# Shaping a Minibinder for a Bacterial Dehydrogenase

The target was a bacterial dehydrogenase, or possibly one domain of it: MTEAARALWITGPRVAEIRPTDVTPGPEDYVVHTLFSGISRGTERLVFEGRVPESEYQTMRAPMQGGEFPFPVKYGYSAVGQIQDGPDAGRIVFALHPHQTRFACPQAMAVPVPSAVPAARAVLAANMETALNILWDAQVQPGDRVAVVGAGTVGALAGYLAARIPGTETCLIDVDPTRAALARALGCAFAAPDAGHGEADVVIHASATEAGLATALTLAGLEATVIEASWFGTRPTTISLGAAFHQRRLRLVASQVGRIPAHRAARWTHRRRLEAALRLLDDPALDTLISGESAFDMTAQDYAHILDAPETLCHRLRYEG

The starting binder had 63 residues: MLEYLLEQRSNEPPEFREYLRRRYAKWIEARGTDEEPERSEGNQFASMELWVWLLAGGSADLD

This is the structural model for those sequences.
Amino acid sequence: MTEAARALWITGPRVAEIRPTDVTPGPEDYVVHTLFSGISRGTERLVFEGRVPESEYQTMRAPMQGGEFPFPVKYGYSAVGQIQDGPDAGRIVFALHPHQTRFACPQAMAVPVPSAVPAARAVLAANMETALNILWDAQVQPGDRVAVVGAGTVGALAGYLAARIPGTETCLIDVDPTRAALARALGCAFAAPDAGHGEADVVIHASATEAGLATALTLAGLEATVIEASWFGTRPTTISLGAAFHQRRLRLVASQVGRIPAHRAARWTHRRRLEAALRLLDDPALDTLISGESAFDMTAQDYAHILDAPETLCHRLRYEG
Amino acid sequence: MLEYLLEQRSNEPPEFREYLRRRYAKWIEARGTDEEPERSEGNQFASMELWVWLLAGGSADLD
Repeated sequence: MTEAARALWITGPRVAEIRPTDVTPGPEDYVVHTLFSGISRGTERLVFEGRVPESEYQTMRAPMQGGEFPFPVKYGYSAVGQIQDGPDAGRIVFALHPHQTRFACPQAMAVPVPSAVPAARAVLAANMETALNILWDAQVQPGDRVAVVGAGTVGALAGYLAARIPGTETCLIDVDPTRAALARALGCAFAAPDAGHGEADVVIHASATEAGLATALTLAGLEATVIEASWFGTRPTTISLGAAFHQRRLRLVASQVGRIPAHRAARWTHRRRLEAALRLLDDPALDTLISGESAFDMTAQDYAHILDAPETLCHRLRYEG
Repeated sequence: MLEYLLEQRSNEPPEFREYLRRRYAKWIEARGTDEEPERSEGNQFASMELWVWLLAGGSADLD
């Protein structure tokens, strides 16, 4: 049965449109009526500007993406909605789907949202899943001193998780002093990039800047691990390897959410990780990461402003109907 | 088309690539046409199947 829907498409550099689309579910699909979706500022800005490198088209493809990079493309991966029909009708699910009013979703890709987690907060699930994987790659232990460089959505979530491990001292580091309130809301200390050196057992770098990576290396103590959780795009990155990195015998390790770390893989699946990420959203303090909300139907006009605003963390789209 | 999609995923486990071969055959039959899928259709298909497979625990057999 074919049903009508509307989806956000990026059709040229910095040009968004809402287009009609047909939803034709297969025999193993749910039809999901979207309640909210989350905009991932960093990734969606690259897509919006046509700056996804050709070498990364497969890597950056959203799981349920329409079209191809650079344009036209239907992008996004943080949809929360209600199953429309069948024995599961009414259940609230998270899916890695673009911004669309109604969509066909393979049943295996629909992940139930715990009843204790508001649907409106569940848009953070993909970001929390990334933060959880970062913690696994970083192997943060009770008692660790943890620095997170870059207090965007992913960095703040990584700090949130680290701060709740018993005995850790967790600090968010950002050039923007207004992020101090975010840090406090999440149970983290806050500092400017130049406020310390050489004391962290683990550093998580999430700013996607050379300056942030240099700060991360400076903060790392003897033998510490620095987790590179951000992505620099195609820009070459210059860092000094002859100072702290060499002198303190640091480890610089990539974290990439598409891969469950090998030391977790025997018992953890992508579904189990996403289910855990949803359970971790049972905390109203996390609402501070929702930087704004607007109507889906206004998004073609609003998208550029949302992505450009420096205060944007996770912007939530609201769906009516 | 299948060889292109498998080459794009040469870093995935052999189990996924076997899964993708089986799913591709069913997908082609279900299309109801002899025409080769467009590259964008193939890319969308393979991406969706990867994530279905991952979320099913890497062992889904959807015959």

The site centred on a largely nonpolar target patch formed by P63, L96, P106 and M109, next to H270 and R271. The binder's third helix covered it with M48, W51, V52, L54 and L55, while polar contacts reached the target's Q58, E68 and R259. All structures and outcomes here were computed, so experiments might show something different.

## 1. L55I and G57A

Under L55I and G57A, the interface was predicted to become far weaker. Binder L55 had rested against target M109, H270 and R271, while G57, in a loop, grazed target T269. The mutant could not be placed reliably. Isoleucine's branch near the backbone may have fitted poorly, or the loop may have needed glycine's flexibility.

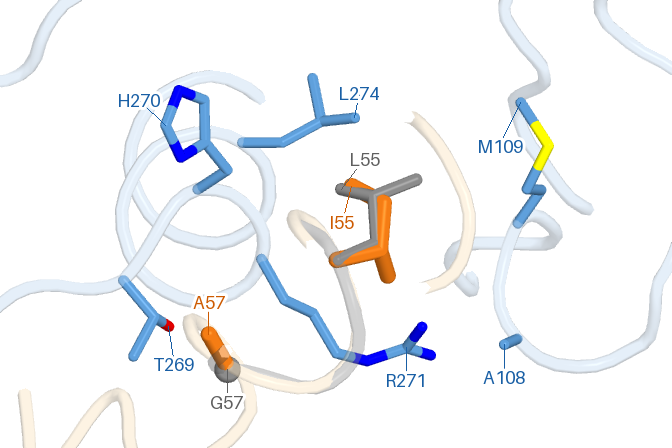
L55I and G57A overlaid on the earlier pose, with old side chains gray, new ones orange and target residues, including M109, T269 and H270, blue. These views use one predicted model apiece and draw its polar contacts as dashes; a bond that most other predictions lack is treated as absent in the text.

## 2. N11F and L55V

Predicted binding after N11F and L55V was reduced, and the pose was uncertain. Binder N11, in a loop, had only brushed target R259. Valine, like isoleucine, branches at the beta carbon, which hinted that this shape suited position 55 poorly, although neither change was tested alone.

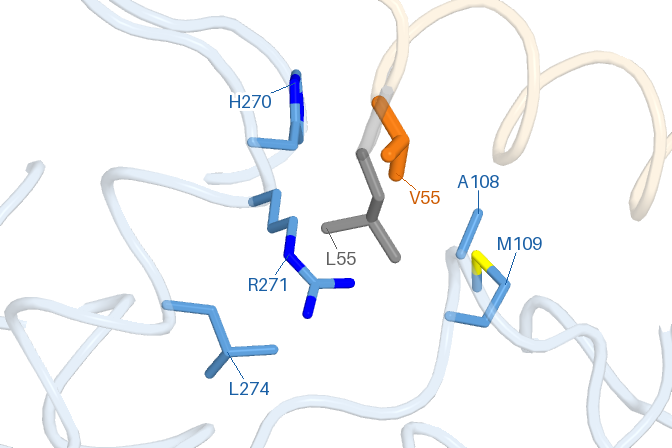
L55V beside target M109, H270 and R271.

## 3. S47L and L54S

Following S47L and L54S, the modelled complex was far less stable, with no dependable pose. On helix 3, S47 had hydrogen-bonded to the backbone of target P63, and L54 had leaned on target H270. Losing either the hydroxyl or the nonpolar bulk could have been responsible.

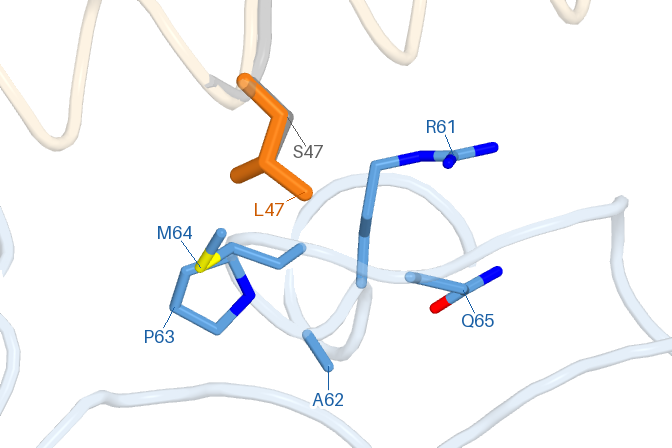
S47L superimposed on the earlier pose, near target R61, A62 and P63.

## 4. E49W and L55M

With E49W and L55M, the computed interface became stronger, and this mutant became the running best. Binder position 49 made no lasting target contact before or after, and M55 kept leucine's partners, target M109, H270 and R271. Flexible, unbranched methionine may have fitted them better, but the contacts did not explain the gain.

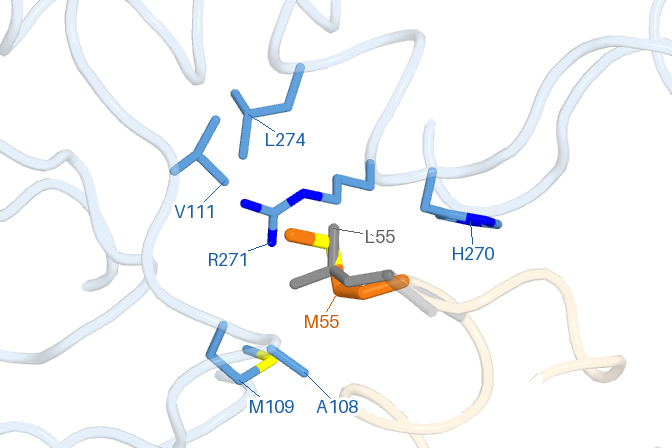
L55M among target M109, H270 and R271.

## 5. R23D and V52F

Expected binding after R23D and V52F fell sharply, and no convincing pose emerged. Binder V52 had sat against target P106 and M109, where phenylalanine may have been too large. R23, on helix 2, had just reached target E28, so aspartate may also have introduced repulsion.

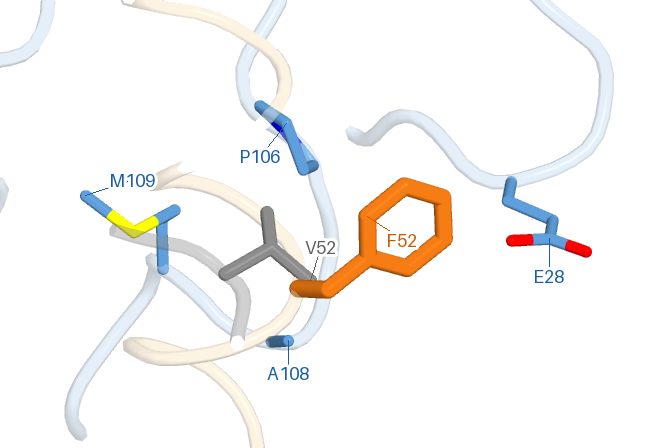
V52F overlaid on the earlier pose, near target P106 and M109.

## 6. Q8L and A56R

Following Q8L and A56R, the complex was predicted to be more stable, and both changes were carried forward. On helix 1, L8 packed against target Q58, which glutamine had scarcely touched. On helix 3, the long, positive R56 reached partners that alanine had not, forming a salt bridge with target E28 and lying against A108. Either change could have supplied the gain.

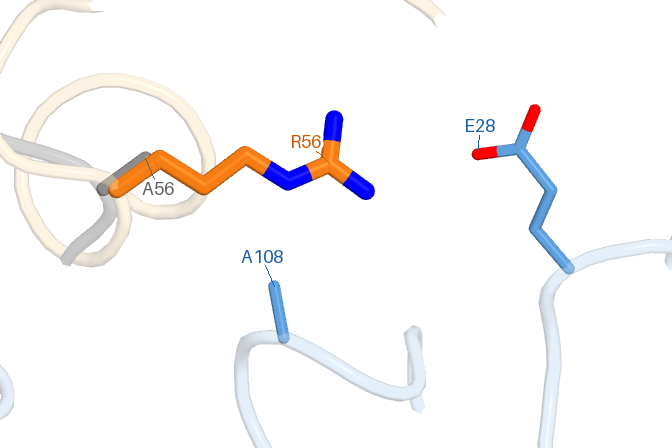
A56R with target E28 and A108.

## 7. G42A and M48Y

Under G42A and M48Y, the modelled interface became weaker. Binder position 42 had no steady partner in either form. Y48 still met target P106 and added a hydrogen bond to D29. Elsewhere, binder M55 gained target A108, but binder W51 lost target H270, suggesting that the helix had shifted unfavorably.

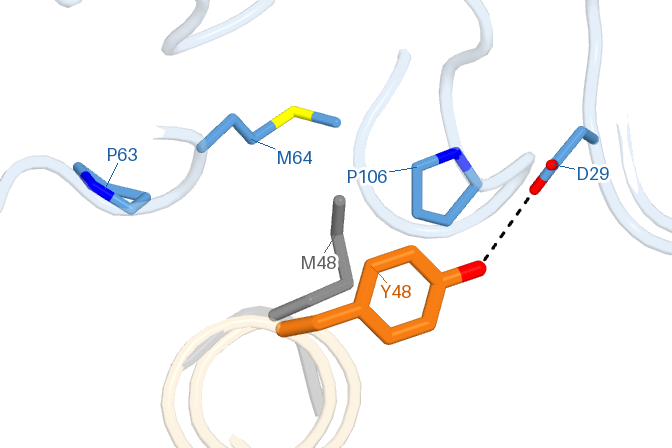
M48Y near target D29 and P106.

## 8. R23K and R56G

Binding after R23K and R56G was predicted to decline. In the running best, both arginines formed salt bridges with target E28, but neither replacement held a target contact. Lysine kept the charge yet perhaps lacked arginine's reach, while glycine also gave up target A108 and may have loosened the helix.

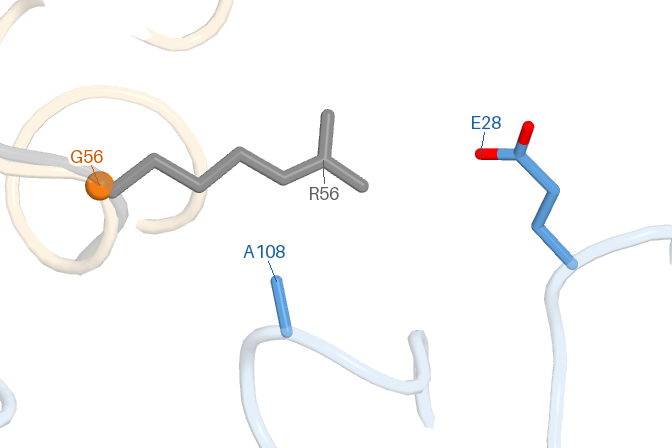
R56G beside target E28 and A108.

## 9. E12D and L54R

Following E12D and L54R, the computed complex was less stable. Shortening the binder's loop residue E12 removed its salt bridge with target R259. Binder R54 still lay against target H270, and binder M55 gained target A108. The lost bridge, or a positive charge near the target's arginines, might have accounted for the decline.

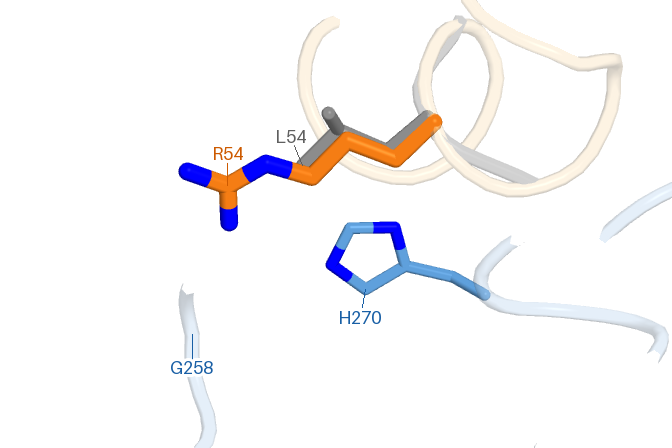
L54R with target G258 and H270.

## 10. S47T and M48K

Under S47T and M48K, the predicted interface was about as strong as before, and the running best stood. Binder T47 traded the hydrogen bond for packing against target R61 and P63. K48 still met target P106, presumably through its hydrocarbon stem. Binder S40 gained a hydrogen bond to target E68 while R56 lost its bridge to target E28, so gains and losses may have cancelled.

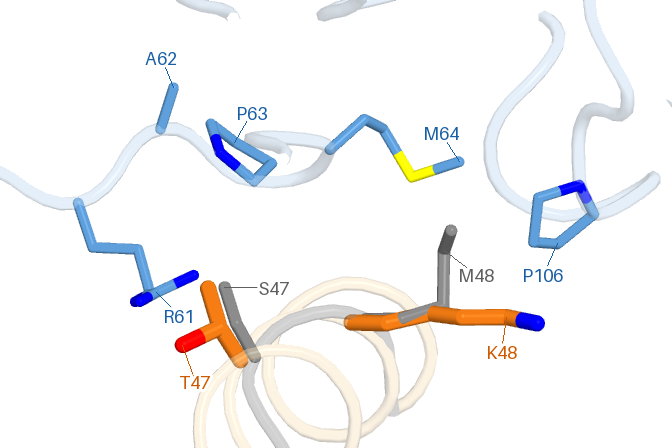
S47T and M48K near target R61, P63 and P106.

## 11. R23A and V52K

Modelled binding after R23A and V52K was reduced. Binder K52 kept target P106 but lost M109, a nonpolar partner probably better suited to valine. A23 could not bridge to target E28, and binder R56 also let go of E28 and A108. New contacts from binder R9 and N11 to target Q58 and R259, respectively, apparently did not compensate.

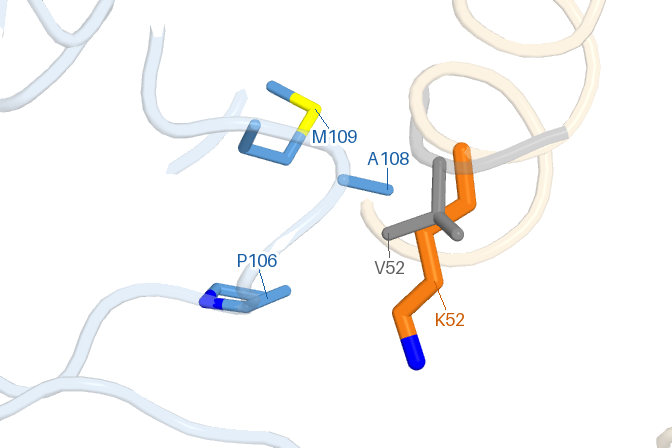
V52K beside target P106, A108 and M109.

## 12. N43D and L62Y

Following N43D and L62Y, the complex was expected to be far less stable. On helix 3, N43 had packed against and hydrogen-bonded to target E68. Aspartate bonded to target Q58 instead and put a negative charge close to E68. Repulsion was the likeliest cause, since binder position 62, in a loop, had no steady target contact either way.

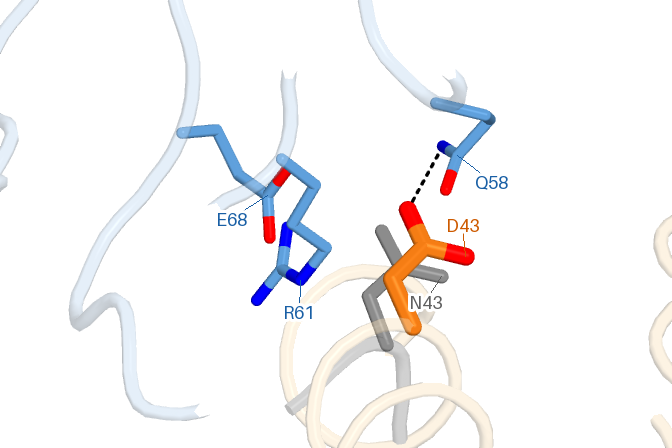
N43D among target Q58, R61 and E68.

## 13. S40M and L54A

Under S40M and L54A, the computed interface became much weaker. Binder positions 40 and 54 still touched target E68 and H270, respectively, so the contacts left the result unexplained. Alanine may have covered too little of the histidine, or methionine may have been ill suited beside an acid.

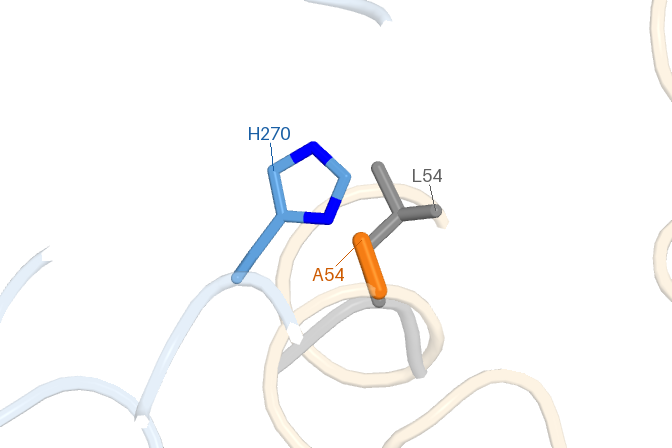
L54A next to target H270.

## 14. R23Y and W51L

Predicted binding after R23Y and W51L dropped steeply, leaving no trustworthy pose. Binder W51 had spanned target P63, L96, M109 and H270, a surface that leucine was probably too small to cover. Tyrosine at binder position 23 also removed a charge that had paired with target E28.

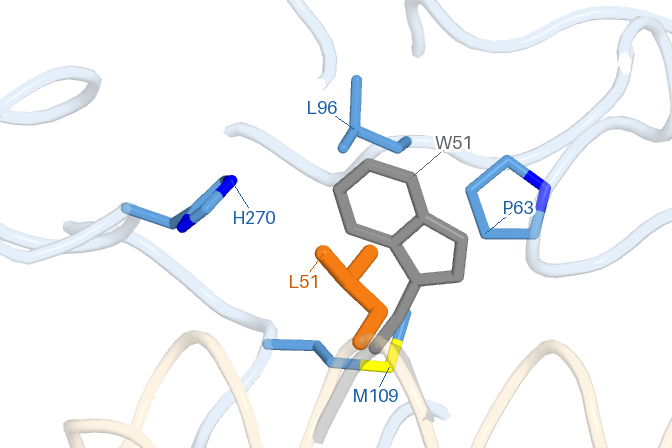
W51L among target P63, L96, M109 and H270.

## 15. R9Y and E12K

Following R9Y and E12K, the modelled complex was more stable, and both changes were kept. On helix 1, R9 had only skimmed target Q58 and R61 in the running best, whereas Y9 hydrogen-bonded to Q58. Binder position 12 lost its salt bridge with target R259, but binder D61 formed one instead, which may have offset the loss.

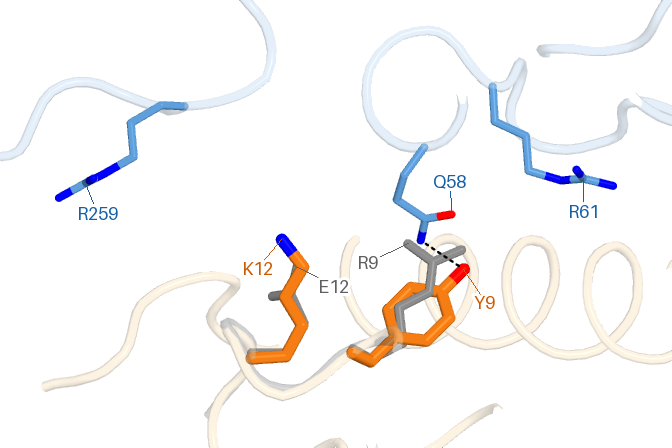
R9Y and E12K with target Q58, R61 and R259.

## What the target wanted

The last mutant was the overall best, predicted to bind far better than the starting design. It carried Q8L, R9Y, E12K, E49W, L55M and A56R.

Its sequence was: MLEYLLELYSNKPPEFREYLRRRYAKWIEARGTDEEPERSEGNQFASMWLWVWLMRGGSADLD

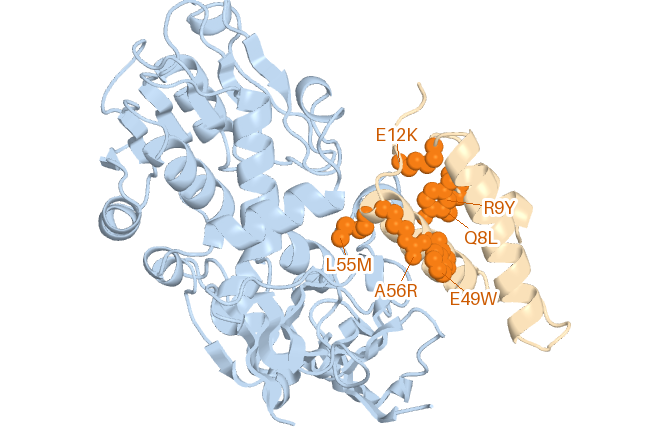
The final complex, with the target pale blue, the binder pale orange and side chains that differed from the start as orange spheres.

Because changes came in pairs, preferences at single positions remained inferences. The predictions favored a nonpolar face on binder helix 3: broad W51 across the central patch, compact V52 against target P106 and M109, L54 on target H270, and flexible M55 beside it. Binder positions 47 and 48 tolerated threonine and lysine together.

Around that core, they favored arginines at binder positions 23 and 56 for target E28, neutral N43 for target E68, L8 and Y9 for target Q58, and an acid such as binder D61 for target R259. They disfavored binders with a negative charge at 43, beta branching at 55, tyrosine at 48, a bulky or charged residue at 52, or smaller side chains at 51 and 54.